The starting design is a 63-residue minibinder that lays two helices against its target, a DUF1330 domain-containing protein from an unclassified Mesorhizobium.

Starting binder: MSRRERREKVRRLLRYAQFFYEQYQKYERKAGESDYNESNAVYYFDQYRSYYKYAMKELRALQ

Target: MPTRLGHRGFWKRSAFSALVSCDHGKFATGALVAHPRRRVHGVGLQSSGEHFSVKGYWLIVGTEISDQEAQAEYGRLWKPIGEKYQARTNTTKQPPLLIEARDAGRMILVEFPSLEIAKACYADPAYEEAKGFALKASNRVLVMFEGDLG

Folding the sequences together gives this model.
Amino acid sequence: MPTRLGHRGFWKRSAFSALVSCDHGKFATGALVAHPRRRVHGVGLQSSGEHFSVKGYWLIVGTEISDQEAQAEYGRLWKPIGEKYQARTNTTKQPPLLIEARDAGRMILVEFPSLEIAKACYADPAYEEAKGFALKASNRVLVMFEGDLG
Amino acid sequence: MSRRERREKVRRLLRYAQFFYEQYQKYERKAGESDYNESNAVYYFDQYRSYYKYAMKELRALQ
């Protein structure tokens, strides 16, 4: 399970049955090896203002995906939008642990250069189109906030 | 669902998986340049794996 711990809602099991571990076409790469982490050293951050580590965020907590193709179409439409607003998706390096999750089965954190950019992304007509597919695919809470999460 | 509908679904899921794999490759080639590229490479690889596995599940149901 890529970005979540795989606990599903109450009636649905993971569609991620693994696996055939055979080679299918492209790449069965088990290159699920963790990507090498990359550390960008911010050396000597000099404060000439107050915002040198502050970013904007979307926190999304949602139910398991019930319409996989709608979710995929959301992902396809998201790609140019995320580039436009410099969104860094999947900023948690390990899958989150959903402990008192109720009906939620997923958590996603998206990082933007600022809260203003996070707001502008959400308000973009292109995102409004993409959002229709996301809301068809699952039920979610989306919260925006400002922070310095590293 | 009919066998024809299931074959069409397999093709759509594989087309999505291919799209996500291509985005993964794009970001992976630049992953050393920034956390932005590295995180997005991980994200698109995870999307690729999900849709590949969904397609294989549907394909097994045809057998």

On the binder's first helix, R12, Y16, F19, F20, Q23, K26 and Y27 follow a helical stretch of the target from E69 to E83. On the second, Y36, S39, N40 and Y43 meet the target loop from Q86 to T89, Y44 rests against target K79, and Y51 and Y54 lie against target Q68. All structures and binding outcomes here come from computed models of the complex, not from measurements. Each mutant is made from the best design so far, called the baseline, and compared with it.

## Mutant 1

What happens with L13→R/Y54→K, one change in each binder helix?

Predicted affinity decreases sharply. L13 only grazes target E69, while Y54 rests against target Q68. The mutant cannot be placed reliably on the target, so its contacts are unknown. Trading a hydrophobic side chain and an aromatic ring for positive charges may cost packing, but neither change is isolated.

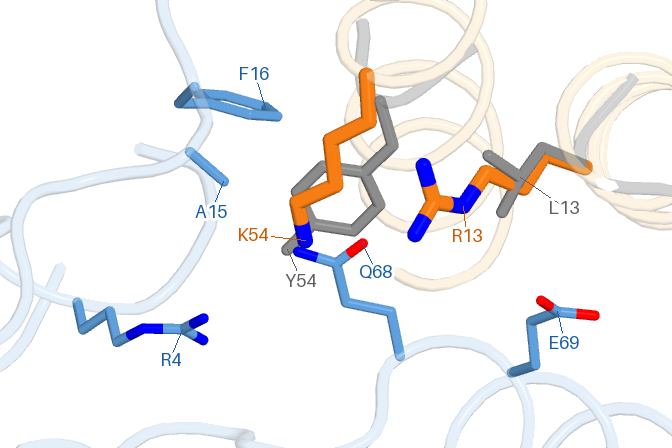
L13→R/Y54→K overlaid on the earlier pose near target Q68 and E69, with old side chains gray, new ones orange and target residues blue. Dashes in these pictures mark polar contacts in a single prediction; the text follows the consensus of the predictions, so the two can differ.

## Mutant 2

How does the binder fare with E38→Y/Y44→G in its second helix?

The pair is predicted to be very harmful. In the baseline, E38 hydrogen-bonds to the backbone of target R38, and Y44 leans on target K79. No dependable complex emerges for the mutant. Glycine removes the ring and tends to loosen helices, though the new tyrosine could also be responsible.

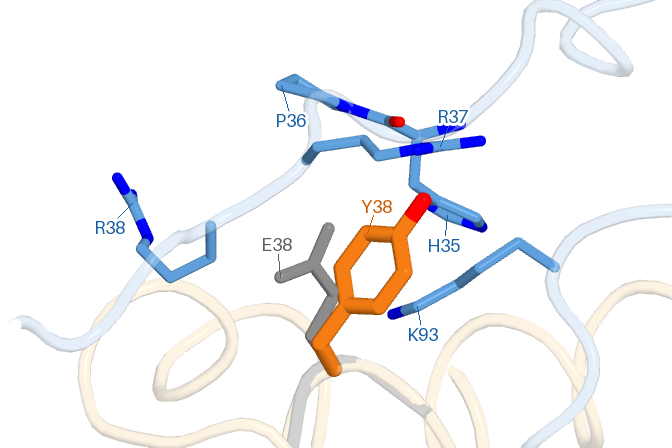
E38→Y overlaid on the earlier pose, beside target H35, P36, R37 and R38.

## Mutant 3

What does a larger ring, Y54→W, do in the second helix?

It is predicted to diminish binding greatly. Tryptophan keeps the contact with target Q68 and reaches target I65, and the binder moves so that its Y51 meets target Q71. These added contacts do not explain the loss, although the movement suggests that the larger ring fits awkwardly.

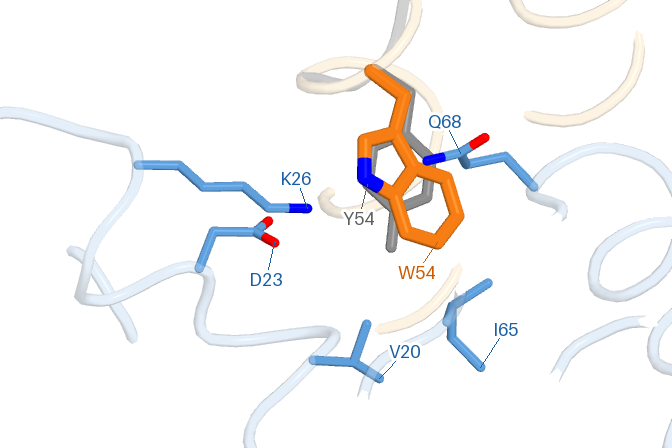
Y54→W in the new pose, with target V20, D23, I65 and Q68.

## Mutant 4

What follows from F20→L/K53→E, which alters both helices?

A large decrease in predicted affinity follows. F20 covers target A72 and G75, small residues that leave room for a broad ring, whereas K53 has no lasting partner. Leucine may fill that space poorly, but the mutant's placement is uncertain and the charge reversal could contribute.

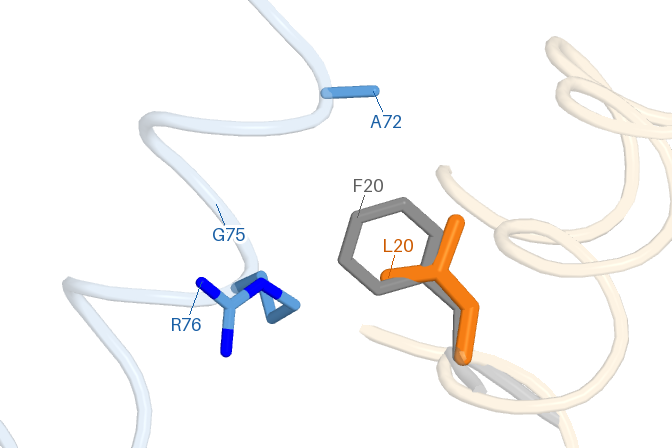
F20→L overlaid on the earlier pose, with target A72, G75 and R76.

## Mutant 5

How does removing a hydroxyl from the second helix, through Y44→F, affect binding?

The change is predicted to be harmful. Phenylalanine still lies against target K79, but the binder resettles and its F19 loses touch with that lysine. The hydroxyl may help maintain the arrangement there, although no hydrogen bond from it to the target is evident.

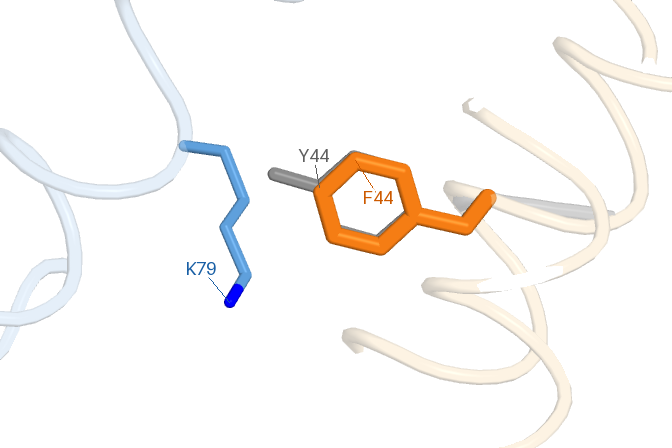
Y44→F in the new pose, beside target K79.

## Mutant 6

What comes of K53→R, exchanging one positive side chain for another?

Predicted affinity stays about level. Neither residue at this second-helix position engages the target consistently, and the charge is conserved, which probably explains the tolerance despite some movement of the binder. The change is not kept.

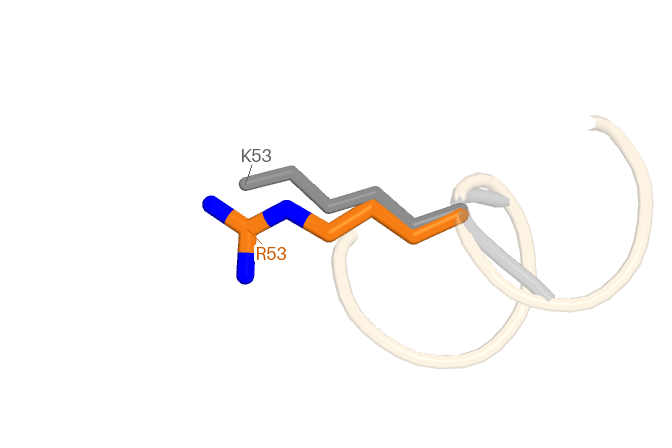
K53→R in the new pose, with no target residue near enough to draw.

## Mutant 7

How does replacing two first-helix tyrosines, Y24→H/Y27→K, play out?

It is predicted to diminish binding. Y27 lies along target K79 and hydrogen-bonds to target E83, while lysine offers only a salt bridge to that glutamate. H24 also loses the tyrosine's faint contact with target H35. The charge pair may not repay the lost aromatic packing, though the two changes cannot be separated.

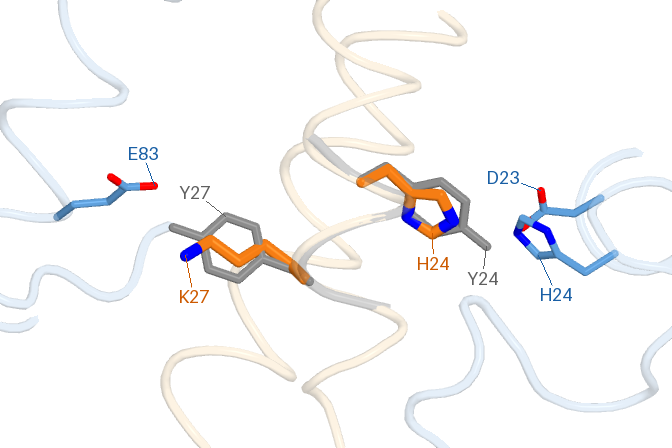
Y24→H/Y27→K in the new pose, with target D23, H24 and E83.

## Mutant 8

What does reversing a first-helix charge with K26→E do?

It is predicted to be harmless, with no real gain. Binder K26 forms a salt bridge with target E83 but sits near the positive target K79. Glutamate reverses those relationships, so either residue seems to balance an attraction against a repulsion. The starting design remains the baseline.

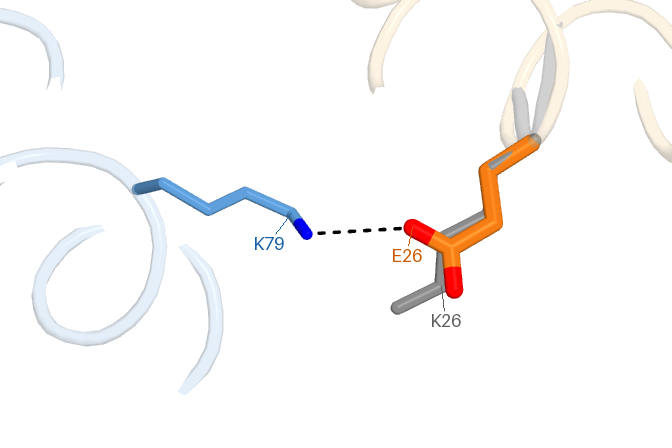
K26→E in the new pose, next to target K79.

## Mutant 9

What is the effect of D35→R/M56→I, toward opposite ends of the second helix?

The pair is predicted to boost binding, and both changes enter the baseline. D35 only skims target R38, V40 and R88. Arginine lies against target R88, despite their shared charge, and reaches target G150, hydrogen-bonding to its backbone. I56 gives up the methionine's contact with target H24. Arginine's reach is a plausible source of the gain, but neither change is tested alone.

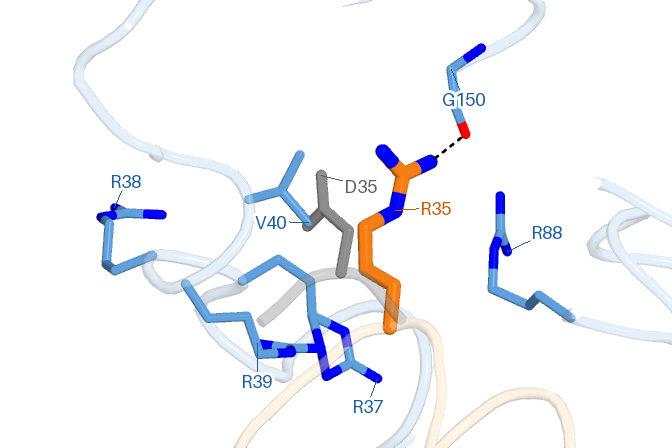
D35→R among target R38, V40, R88 and G150.

## Mutant 10

How does Y54→W behave on this new baseline?

Predicted affinity decreases steeply. Tryptophan again touches target I65 as well as Q68. As the binder moves, its N40 loses hydrogen bonds to the backbone of target A87 and T89, and its E38 stops resting against target R37. Extra bulk at one end of the helix may disturb contacts at the other.

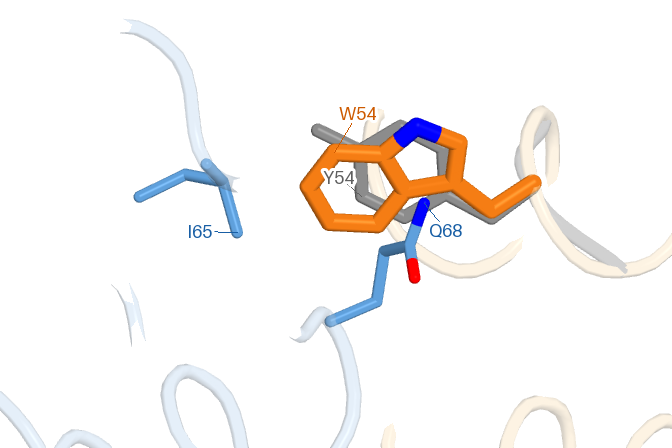
Y54→W in the new pose, beside target I65 and Q68.

## Mutant 11

What results from adding two charges to the second helix with S39→D/L59→K?

They are predicted to be very harmful. Aspartate retains serine's contact with target R88 and adds a salt bridge, yet the binder adopts a different placement. Position 59 has no regular target partner before or after. The local contacts do not account for the loss, and either change could cause it.

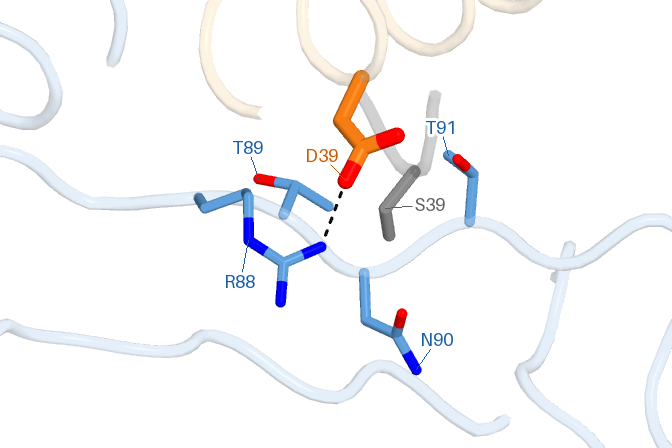
S39→D with target R88, T89, N90 and T91.

## Mutant 12

How do Y54→W/L59→K act together in the second helix?

They are predicted to diminish binding severely. W54 adds target I65 to its contact with target Q68, binder E38 again stops resting against target R37, and K59, like the leucine, finds no stable partner. Tryptophan alone gives a large predicted loss, so this says little about the lysine.

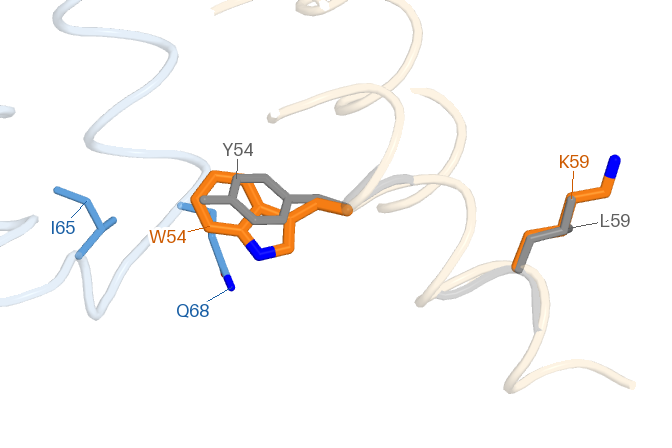
Y54→W/L59→K in the new pose, with target I65 and Q68.

## Mutant 13

Where does R11→K, in the first helix, leave the design?

Predicted affinity is essentially unchanged. The binder adjusts its position, but neither side chain holds on to the target. A swap that preserves charge away from the main contacts seems to matter little, and the baseline keeps R11.

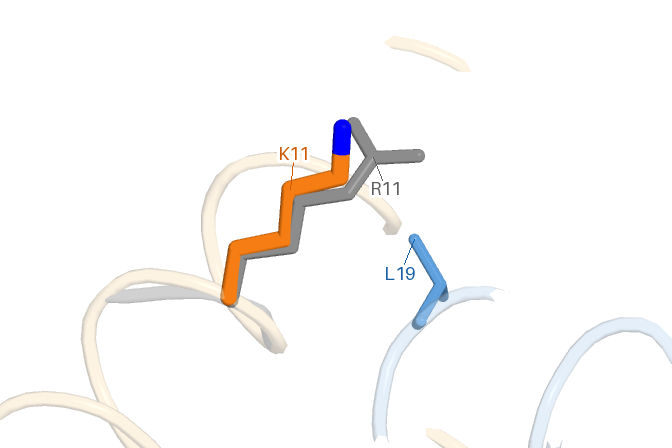
R11→K in the new pose, near target L19.

## Mutant 14

What happens when two serines are enlarged by S34→Q/S39→Y?

Predicted affinity decreases. Position 34, in the binder's connecting loop, has no consistent target contact either way. S39 sits against target R88, whereas tyrosine merely brushes target T89, N90 and T91. Binder Y36 also leaves target Q86 and A87, and binder R35 loses its hydrogen bond to target G150. The ring may crowd this site, though Q34 could contribute.

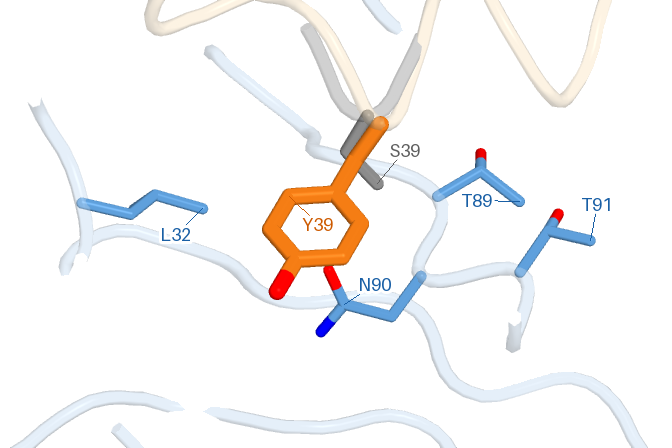
S39→Y in the new pose, with target L32, T89, N90 and T91.

## Mutant 15

How does the design respond to Q23→W in the first helix?

The change is predicted to be strongly harmful. Glutamine both touches and hydrogen-bonds to target K79, while tryptophan lies against target R76 and K79 without that bond. Binder F19 loses target K79, and binder N40 loses its bonds to the backbone of target A87 and T89. A slim polar side chain apparently lets both helices seat better.

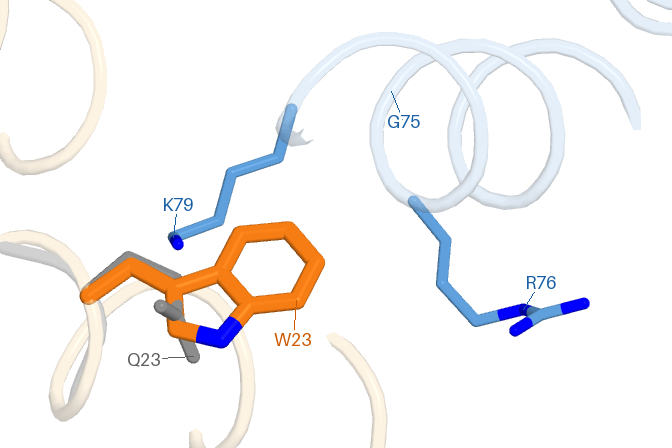
Q23→W in the new pose, beside target G75, R76 and K79.

## Mutant 16

What does V42→D, placing an acid in the second helix, do to binding?

Predicted affinity increases, and D42 joins the baseline. Valine touches target H35 in the starting design but has no persistent contact after D35→R/M56→I. Aspartate hydrogen-bonds to target H35 and forms a salt bridge with target R37, suggesting that a carboxylate suits this basic loop. As the binder resettles, its E28 comes to rest against target R37 while its E38 gives up that packing, and its Y48 and Y52 meet target L32.

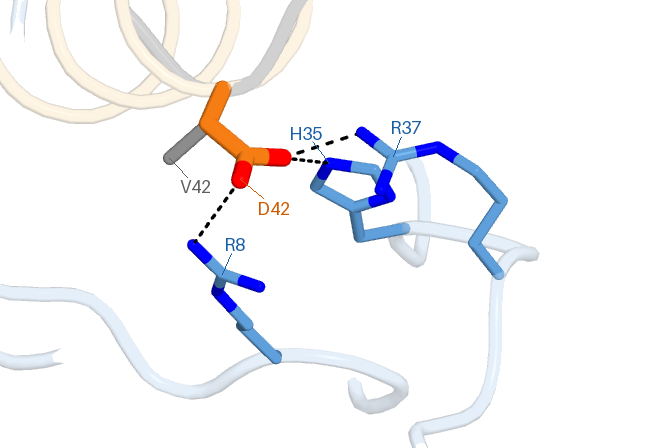
V42→D in the new pose, with target R8, H35 and R37.

## Mutant 17

What is the result of neutralizing a first-helix acid with E28→N?

It is predicted to be harmless but no better, and is not kept. E28 forms a salt bridge with target R37, whereas asparagine just grazes target F27. Binder A31 and E38 also lose their links to target R37, and binder D42 loses its hydrogen bond to target H35. The contacts leave unexplained why these losses cost so little.

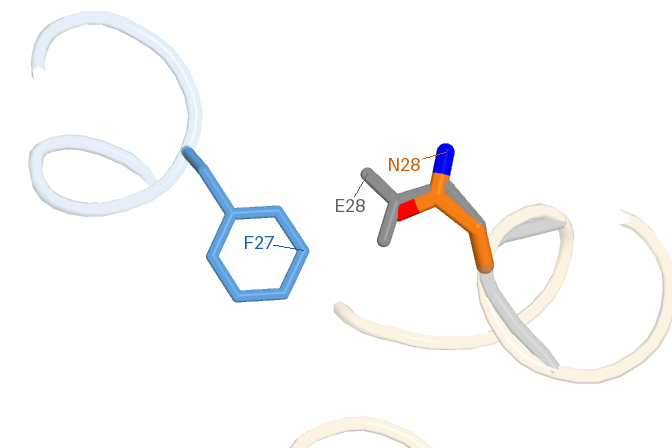
E28→N in the new pose, near target F27.

## The resulting design

The best design overall is mutant 16, carrying D35→R/V42→D/M56→I. Its interface is modelled with confidence, and its predicted affinity exceeds that of the start.

Final binder: MSRRERREKVRRLLRYAQFFYEQYQKYERKAGESRYNESNADYYFDQYRSYYKYAIKELRALQ

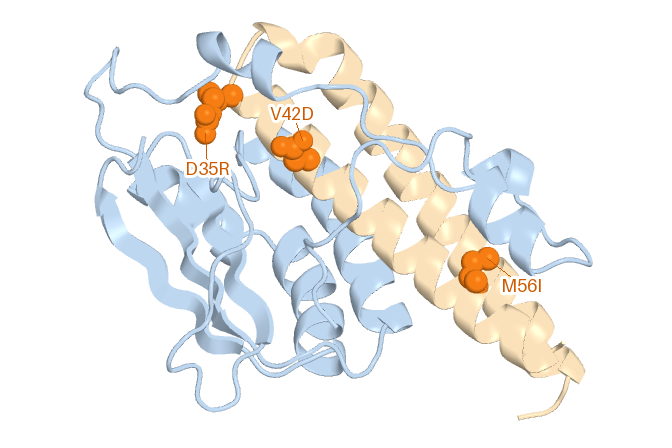
The final complex, with the target pale blue, the binder pale orange and the side chains of D35→R/V42→D/M56→I as orange spheres.

## What this target wants

Along the target's helical face, the predictions favor aromatic packing supported by polar contacts. Binder Y16 and F20 cover the area around target A72, binder F19, Y27 and Y44 surround target K79, and binder Y51 and Y54 meet target Q68. Single changes support keeping tyrosine at 44 and 54 and a hydrogen-bonding glutamine at 23.

At the target's loops, the models favor aspartate at binder position 42, facing target H35 and R37, with binder N40 bonded to the backbone of target A87 and T89. Serine at 39 and arginine at 35 appear to suit the area around target R88, though that evidence comes from paired changes, and the arginine's bond to target G150 does not persist in the final model.

The tested swaps at binder positions 11, 26, 28 and 53 make little predicted difference. The predictions argue against tryptophan at 23 or 54 and, less certainly, against removing the rings at 20 and 27. They favor a new contact chiefly when both helices stay well seated.